Side-chain substitutions in a minibinder against a bacterial nucleotidyltransferase domain

The binder covers a surface formed by helices, strands and their connecting loops on a bacterial polymerase beta nucleotidyltransferase domain-containing protein. Tryptophans and aliphatic side chains lie there beside several charged residues, and the 94-residue minibinder meets them with two helices.

The target sequence is: MTVYRRTAHARWERERMALGKRRERAWEVARSAARMLREEFGARRIIAFGSLAHGAWFTARSDIDLAVEGLPPGVIWEAWSKVERALSEFEIDLIEVETTPESLWKEIEKWGISL

The starting binder sequence is: EEEEEEEEEETPEERRRRLRFLKGELERIIGKVERKLEEWQDEYERLREKRRRRGGGDDRIDARLRDALAFVEIFSAQLIHYRAQLRRIERALR

In silico complex, binder last:
């Protein structure tokens, strides 16, 4: 065994563990965002999707992607702004279920994780 | 009842300050959506090239292409709505 192989393996293990911890924090933030969206803005349903929901694609720079249903028209960008100001550790991206084509929404609903 | 009367007392200057604040927040969100759209457009093109090089038939690449295209469409639609709302706020500020 060469020193190069041991060093590379140790770095890979540390990076993998750190990413796992960051993903756990991302889930905590996503749940907090969902609570704010329900309690302060009256959202009916929030679904996490994207790389957070598909852990194999989650990276150190991954955003939190949320699909939100039940906000009044024109409110989501205000809700988005407030959520990001309160939960600044991650970039949080919101999409509106109501303006998403049904076929695309069905994919998010099928593969996403309700919060 | 008396608090409803106070809410009806927004002056023209208070309304203008509120609209300027909303304009700034909306401009910031538009900027974020523009960046997300560009990122997904780049990802879509990257995945198309990867699929072409592999000759197709890779279900993981195909699924990722569908997801990327879906996000391009979603963020494009958001921009249309948010830009229209920004124009309305700008007109109200004139």
């Amino acid at each position: 065994m060469t020193v190069y192989r041991r060093t590379a393996h140790a770095r890979w293990e540390r990076e993998r563990m750190a990413l796992g911890k960051r993903r756990e924090r991302a889930w905590e933030v996503a749940r907090s965002a969902a609570r704010m969206l329900r309690e302060e803005f009256g959202a009916r349903r929030i679904i996490a999707f994207g790389s957070l929901a598909h852990g194999a694609w989650f990276t150190a720079r991954s955003d939190i992607d949320l699909a939100v249903e039940g906000l009044p028209p024109g409110v989501i960008w205000e809700a988005w702004s407030k959520v990001e100001r309160a939960l600044s550790e991650f970039e949080i991206d919101l999409i509106e279920v109501e303006t998403t084509p049904e076929s695309l929404w069905k994919e998010i609903e099928k593969w996403g994780i309700s919060l | 009842e008396e608090e409803e009367e106070e809410e009806e007392e927004e002056t023209p200057e208070e309304r203008r300050r509120r609209l300027r604040f909303l304009k700034g927040e909306l401009e910031r969100i538009i900027g974020k959506v523009e960046r997300k759209l560009e990122e997904w457009q780049d990802e879509y093109e990257r995945l198309r090239e990867k699929r072409r090089r592999r000759g197709g038939g890779d279900d993981r690449i195909d699924a990722r292409l569908r997801d990327a295209l879906a996000f391009v469409e979603i963020f494009s639609a958001q921009l249309i709505h948010y830009r229209a709302q920004l124009r309305r706020i700008e007109r109200a500020l004139r």

Each candidate is compared with the parent sequence, the best design at that point. All structures and effects described here come from computational prediction and assessment of the interface, not from measurement.

The first candidate, I74D, ranks lower than the parent sequence and is set aside. Ile74, in the binder's second helix, rests against target Ile95 and Thr100, whereas the aspartate meets Pro101 instead. Binder Gln78 also loses its hydrogen bond to the backbone of target Leu94, and binder Asp67 comes near the like charge of target Glu107. A carboxylate is costly to remove from water and probably makes a poor partner for this largely nonpolar patch.

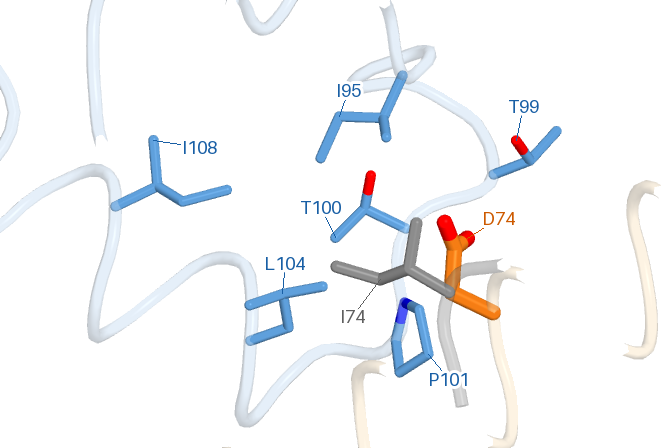
I74D with target Ile95, Thr100 and Pro101, showing the old side chain in gray, the new one in orange and target residues in blue. Each close-up shows one of several predicted models, with close polar atoms joined by dashes; the text follows the consensus of the predictions, so the two can differ.

With A63Q+A92V the modelled interface improves, and the pair enters the parent sequence. Neither alanine, both in the second helix, has a persistent target contact. The longer Gln63 reaches target Glu107, while Val92 remains out of contact and binder Ile74 loses its contact with target Thr100. The glutamine may usefully extend the interface, but the gain cannot be assigned to either substitution alone.

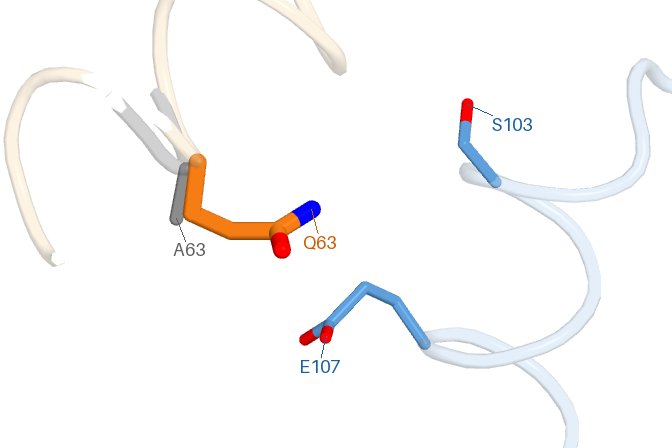
A63Q with target Ser103 and Glu107, the old binder superposed on the new pose.

Predicted affinity rises with H81S, which is carried forward. His81, in the second helix, forms a hydrogen bond to the backbone of target Pro73, and the serine makes no lasting contact. The contacts therefore do not explain the gain, although accommodating the bulky ring may cost more than its bond returns.

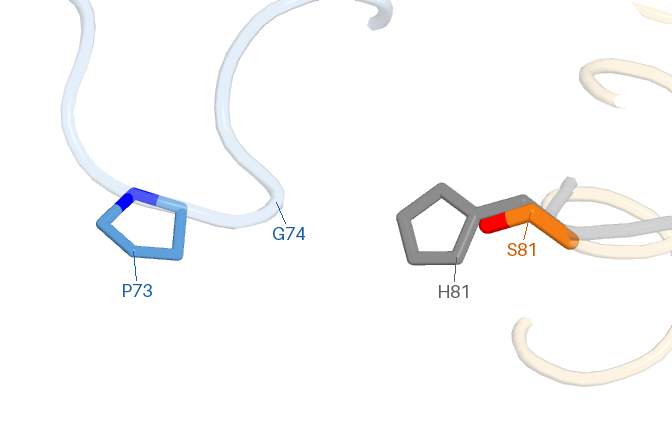
H81S with target Pro73 and Gly74.

The candidate I29E+F75L is far less likely to bind, by the model, and is discarded. In the parent sequence, Ile29 of the first helix lies against target Trp80 and Ser81, and Phe75 of the second only grazes Trp80. The candidate cannot be placed reliably on the target, so its contacts are unknown. Burying a charge against the tryptophan is a plausible cause, though a contribution from Leu75 cannot be excluded.

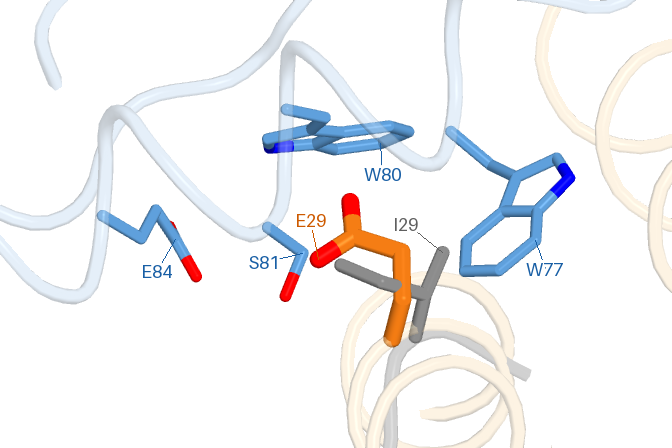
I29E with target Trp77, Trp80, Ser81 and Glu84, the variant superposed on the earlier design's pose.

E38A leaves the ranking essentially unchanged and is not retained. Position 38, in the first helix, does not engage the target as either glutamate or alanine. A salt bridge appears between binder Arg35 and target Glu91, without evident benefit.

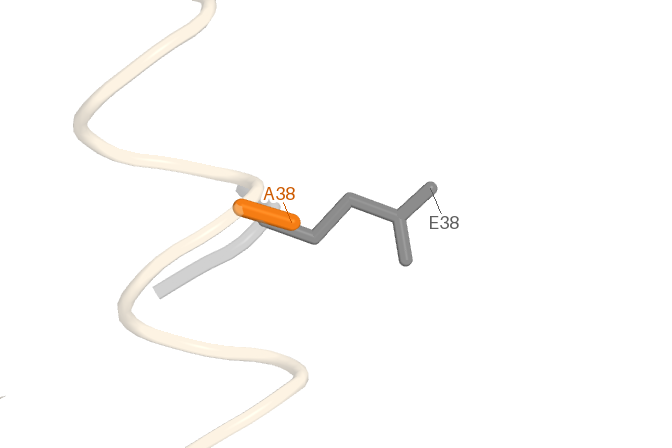
E38A, with no target residue near enough to be drawn.

With I29F the modelled interface deteriorates sharply, and isoleucine stays. The phenylalanine keeps contact with target Trp80 but exchanges Ser81 for Trp77. Around it, binder Val33 leaves Trp80, Lys32 no longer rests against target Glu84, and Arg28 loses its hydrogen bond to the Ser81 backbone. New contacts from binder Arg28 to Trp80 and from Phe75 to target Ile95 do not compensate. The rigid ring seems to displace its neighbours, suggesting that shape matters here as well as hydrophobicity.

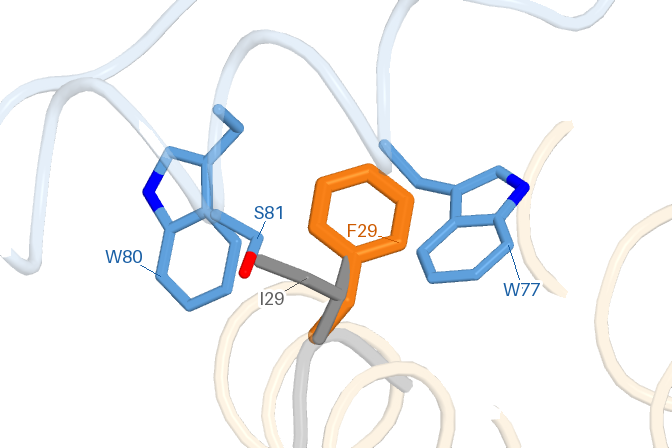
I29F with target Trp77, Trp80 and Ser81.

Y82F is expected to help, and joins the parent sequence. Both rings, at this position in the second helix, sit against target Ile76 and Trp77. Elsewhere, binder Lys32 gains a hydrogen bond to the backbone of target Ile92, and binder Glu73 meets target Pro101. Removing the hydroxyl preserves the aromatic contact and probably avoids placing a polar group in nonpolar surroundings.

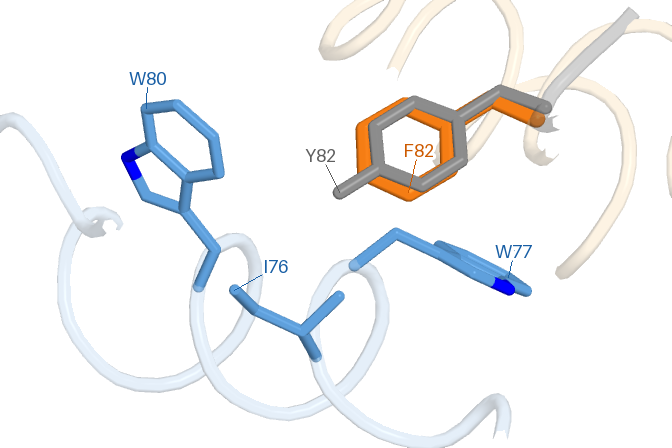
Y82F with target Ile76, Trp77 and Trp80.

Predicted affinity holds roughly steady with D67N, so the aspartate remains. Asp67, in the second helix, brushes target Leu104 and Glu107, and the asparagine adds an equally faint contact with Ser103. Neutralising an acid near a glutamate might ease repulsion, but the approach appears too marginal to matter.

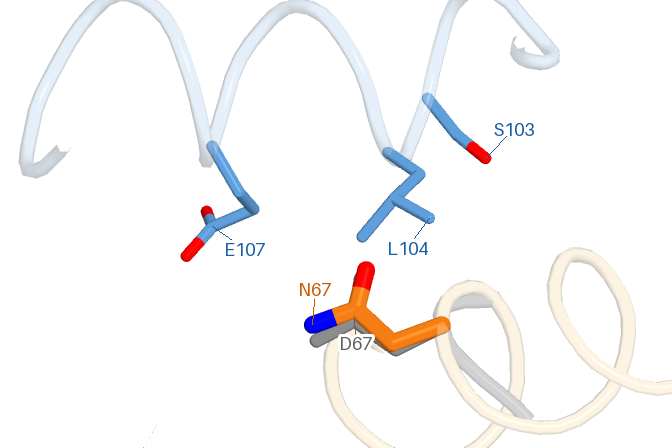
D67N with target Ser103, Leu104 and Glu107.

F75Y ranks about level with the parent sequence and is not adopted. Phe75 lightly contacts target Trp80 and Ile95, while the tyrosine just reaches Trp80 and Asp93. The bond from binder Lys32 to the target Ile92 backbone disappears. The position seems loosely enough engaged to tolerate a hydroxyl without profiting from it.

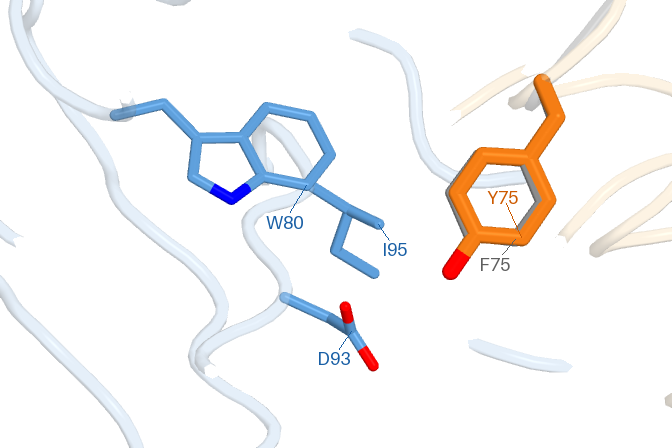
F75Y with target Trp80, Asp93 and Ile95.

For E1N the modelled interface is effectively the same, and the parent sequence stands. Neither residue at the binder's amino terminus maintains contact with the target, which is consistent with its charge mattering little.

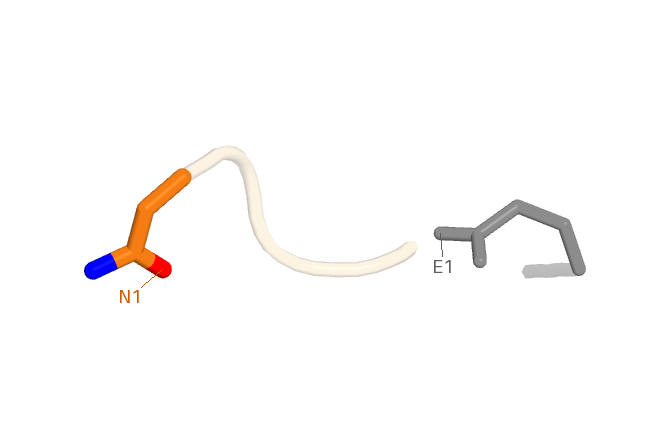
E1N, the old binder superposed on the new pose, with no target residue close enough to show.

R88D is expected neither to help nor to hurt, and is dropped. It reverses a charge in the second helix, but neither side chain engages the target. The contact between binder Glu73 and target Pro101 lapses at no apparent cost.

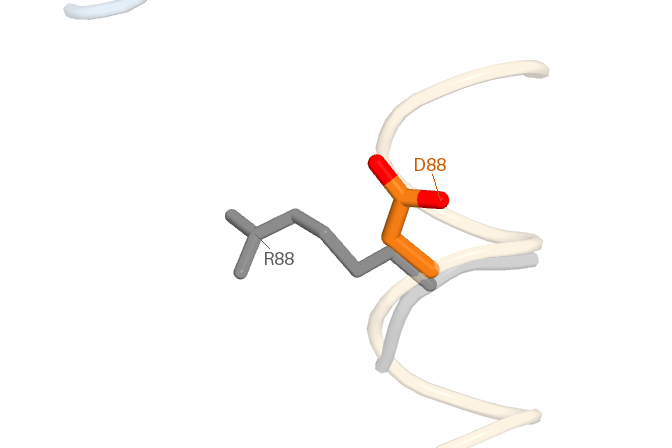
R88D, with no target residue within drawing distance.

The candidate I29M+R87A is about as likely to bind as the parent sequence, by the model, and does not replace it. Met29 lies against target Trp80 and Ser81 just as the isoleucine does, and position 87 in the second helix is out of contact before and after. A flexible, nonpolar chain can presumably adapt to a space that the phenylalanine ring fits poorly.

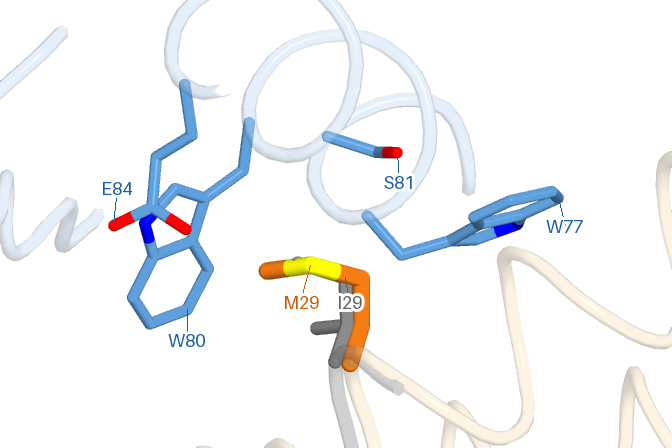
I29M with target Trp77, Trp80, Ser81 and Glu84.

D42A makes no appreciable difference to predicted affinity and is left out. Like position 38, this first-helix site has no regular partner on the target with either side chain, so the loss of its carboxylate removes no interaction.

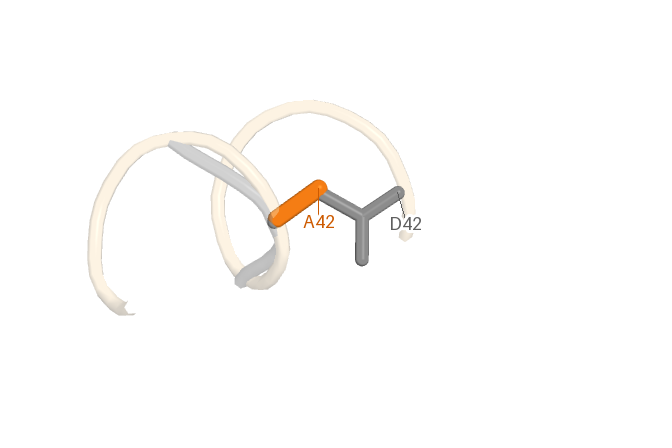
D42A, with no target residue near enough to appear.

With R66I the ranking scarcely moves, and arginine is kept. Arg66, in the second helix, leans against target Ser103, which the shorter isoleucine only skims. Binder Lys36 gains a salt bridge to target Glu91. Either the changes offset one another or the serine contact contributes little.

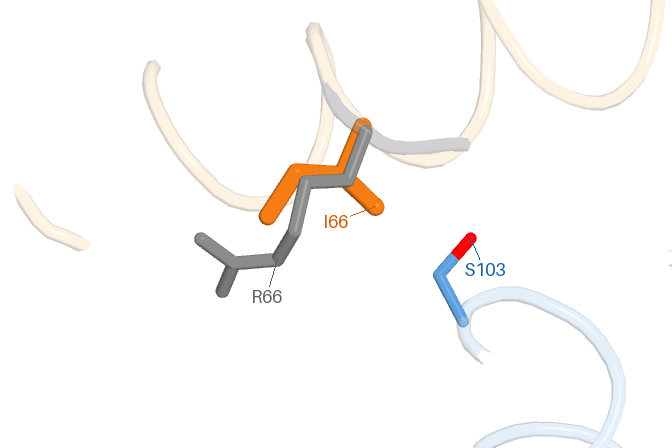
R66I with target Ser103.

Q63W neither improves nor degrades the modelled interface noticeably, so glutamine stays. Tryptophan preserves the contact with target Glu107. Binder Lys36 again pairs with target Glu91, while binder Arg66 loses target Ser103 and Lys32 loses its bond to the target Ile92 backbone. The larger ring finds no additional partner, which may be why it brings no advantage.

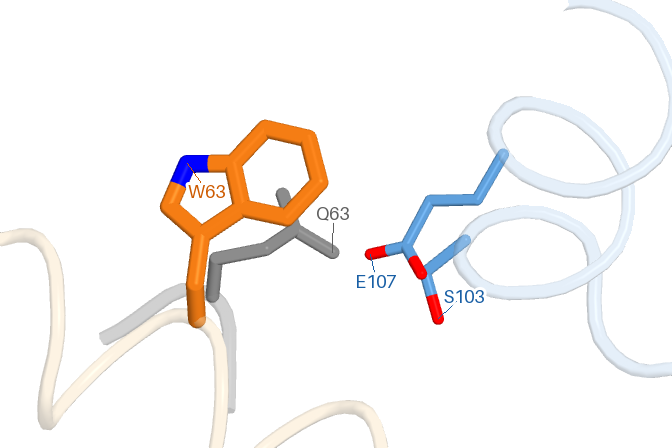
Q63W with target Ser103 and Glu107.

Predicted affinity falls steeply with L26F+E73Y, and both substitutions are rejected. Phe26, in the first helix, contacts target Trp77 as the leucine does, but Tyr73, in the second, gives up the glutamate's contact with target Pro101. Binder Gln85 loses its hydrogen bond to Trp77, Ile29 leaves target Ser81, and Glu39 approaches the like charge of target Asp63. Crowding around Trp77 is a reasonable inference, especially since the Pro101 contact lapses harmlessly in other candidates, but neither substitution is tested alone.

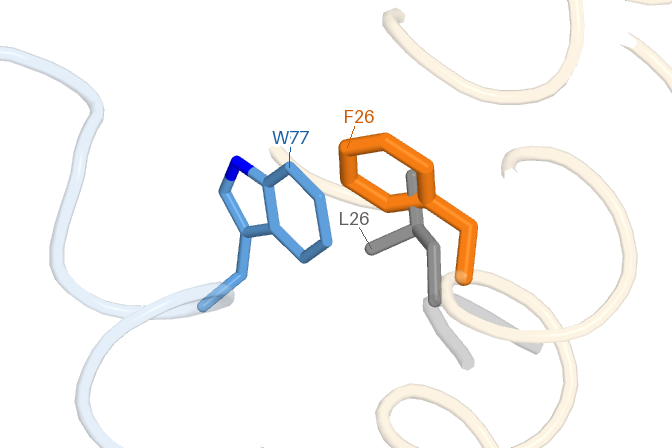
L26F with target Trp77.

L22D+D67N ranks much as the parent sequence does and is not taken up. Asp22, in the first helix, retains the leucine's contact with target Trp77, and Asn67 again grazes target Ser103, Leu104 and Glu107. Binder Ile29 now also reaches Trp77, while the Lys32 backbone bond to target Ile92 and the Glu73 contact with target Pro101 are lost. Since D67N alone is neutral, position 22 appears to tolerate a charge, perhaps because it remains partly exposed to water.

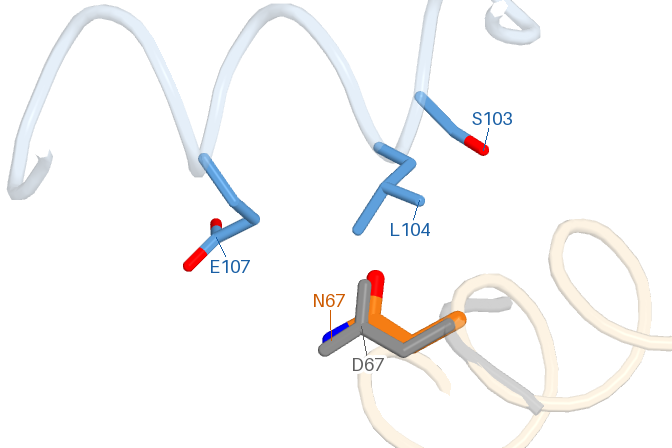
D67N with target Ser103, Leu104 and Glu107.

The best design overall carries A63Q+H81S+Y82F+A92V. It ranks far higher than the starting binder, and its interface is predicted with confidence.

Its sequence is: EEEEEEEEEETPEERRRRLRFLKGELERIIGKVERKLEEWQDEYERLREKRRRRGGGDDRIDQRLRDALAFVEIFSAQLISFRAQLRRIERVLR

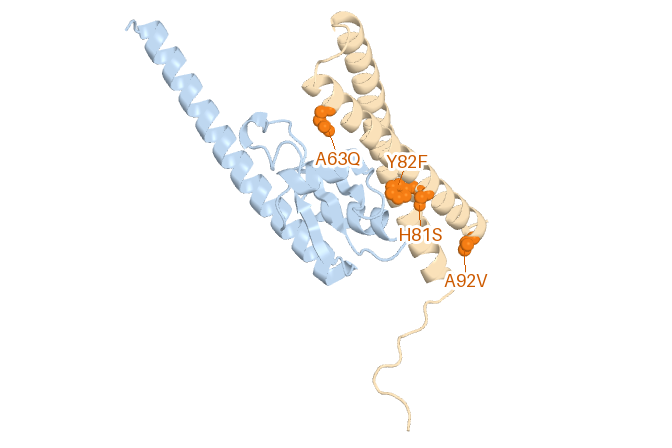
The final complex, with the target in pale blue, the binder in pale orange and side chains that differ from the start as orange spheres.

For this target, the predictions favor a closely fitted nonpolar centre. Binder Leu26 and Phe82 cover target Trp77, with Phe82 also meeting Ile76, while binder Ile29 and Val33 cover target Trp80. Position 29 does best with isoleucine or, apparently, methionine, and position 82 with phenylalanine rather than tyrosine. Farther along, binder Ile74 supplies a hydrophobic partner for target Ile95 and Pro101, and Ala70 and Phe71 lie against target Leu104.

Polar contacts complete the modelled interface, although their individual value is untested. Binder Gln78 forms a hydrogen bond to the target Leu94 backbone, and Gln85 to target Trp77. Binder Arg28, Lys32, Arg35 and Lys36 face the acidic border of target Asp63, Glu84, Glu91 and Asp93, and binder Glu25 pairs with target Arg85. The predictions also prefer the small serine to histidine at binder position 81, and favor Gln63 together with Val92.

The substitutions they argue against most directly are an aromatic ring at binder position 29 and an acid at 74. An acid at 29 and added bulk at 26 are also suspect, though each is seen only alongside another substitution. The changes tried at positions 1, 38, 42 and 88, which do not engage the target, offer no predicted gain.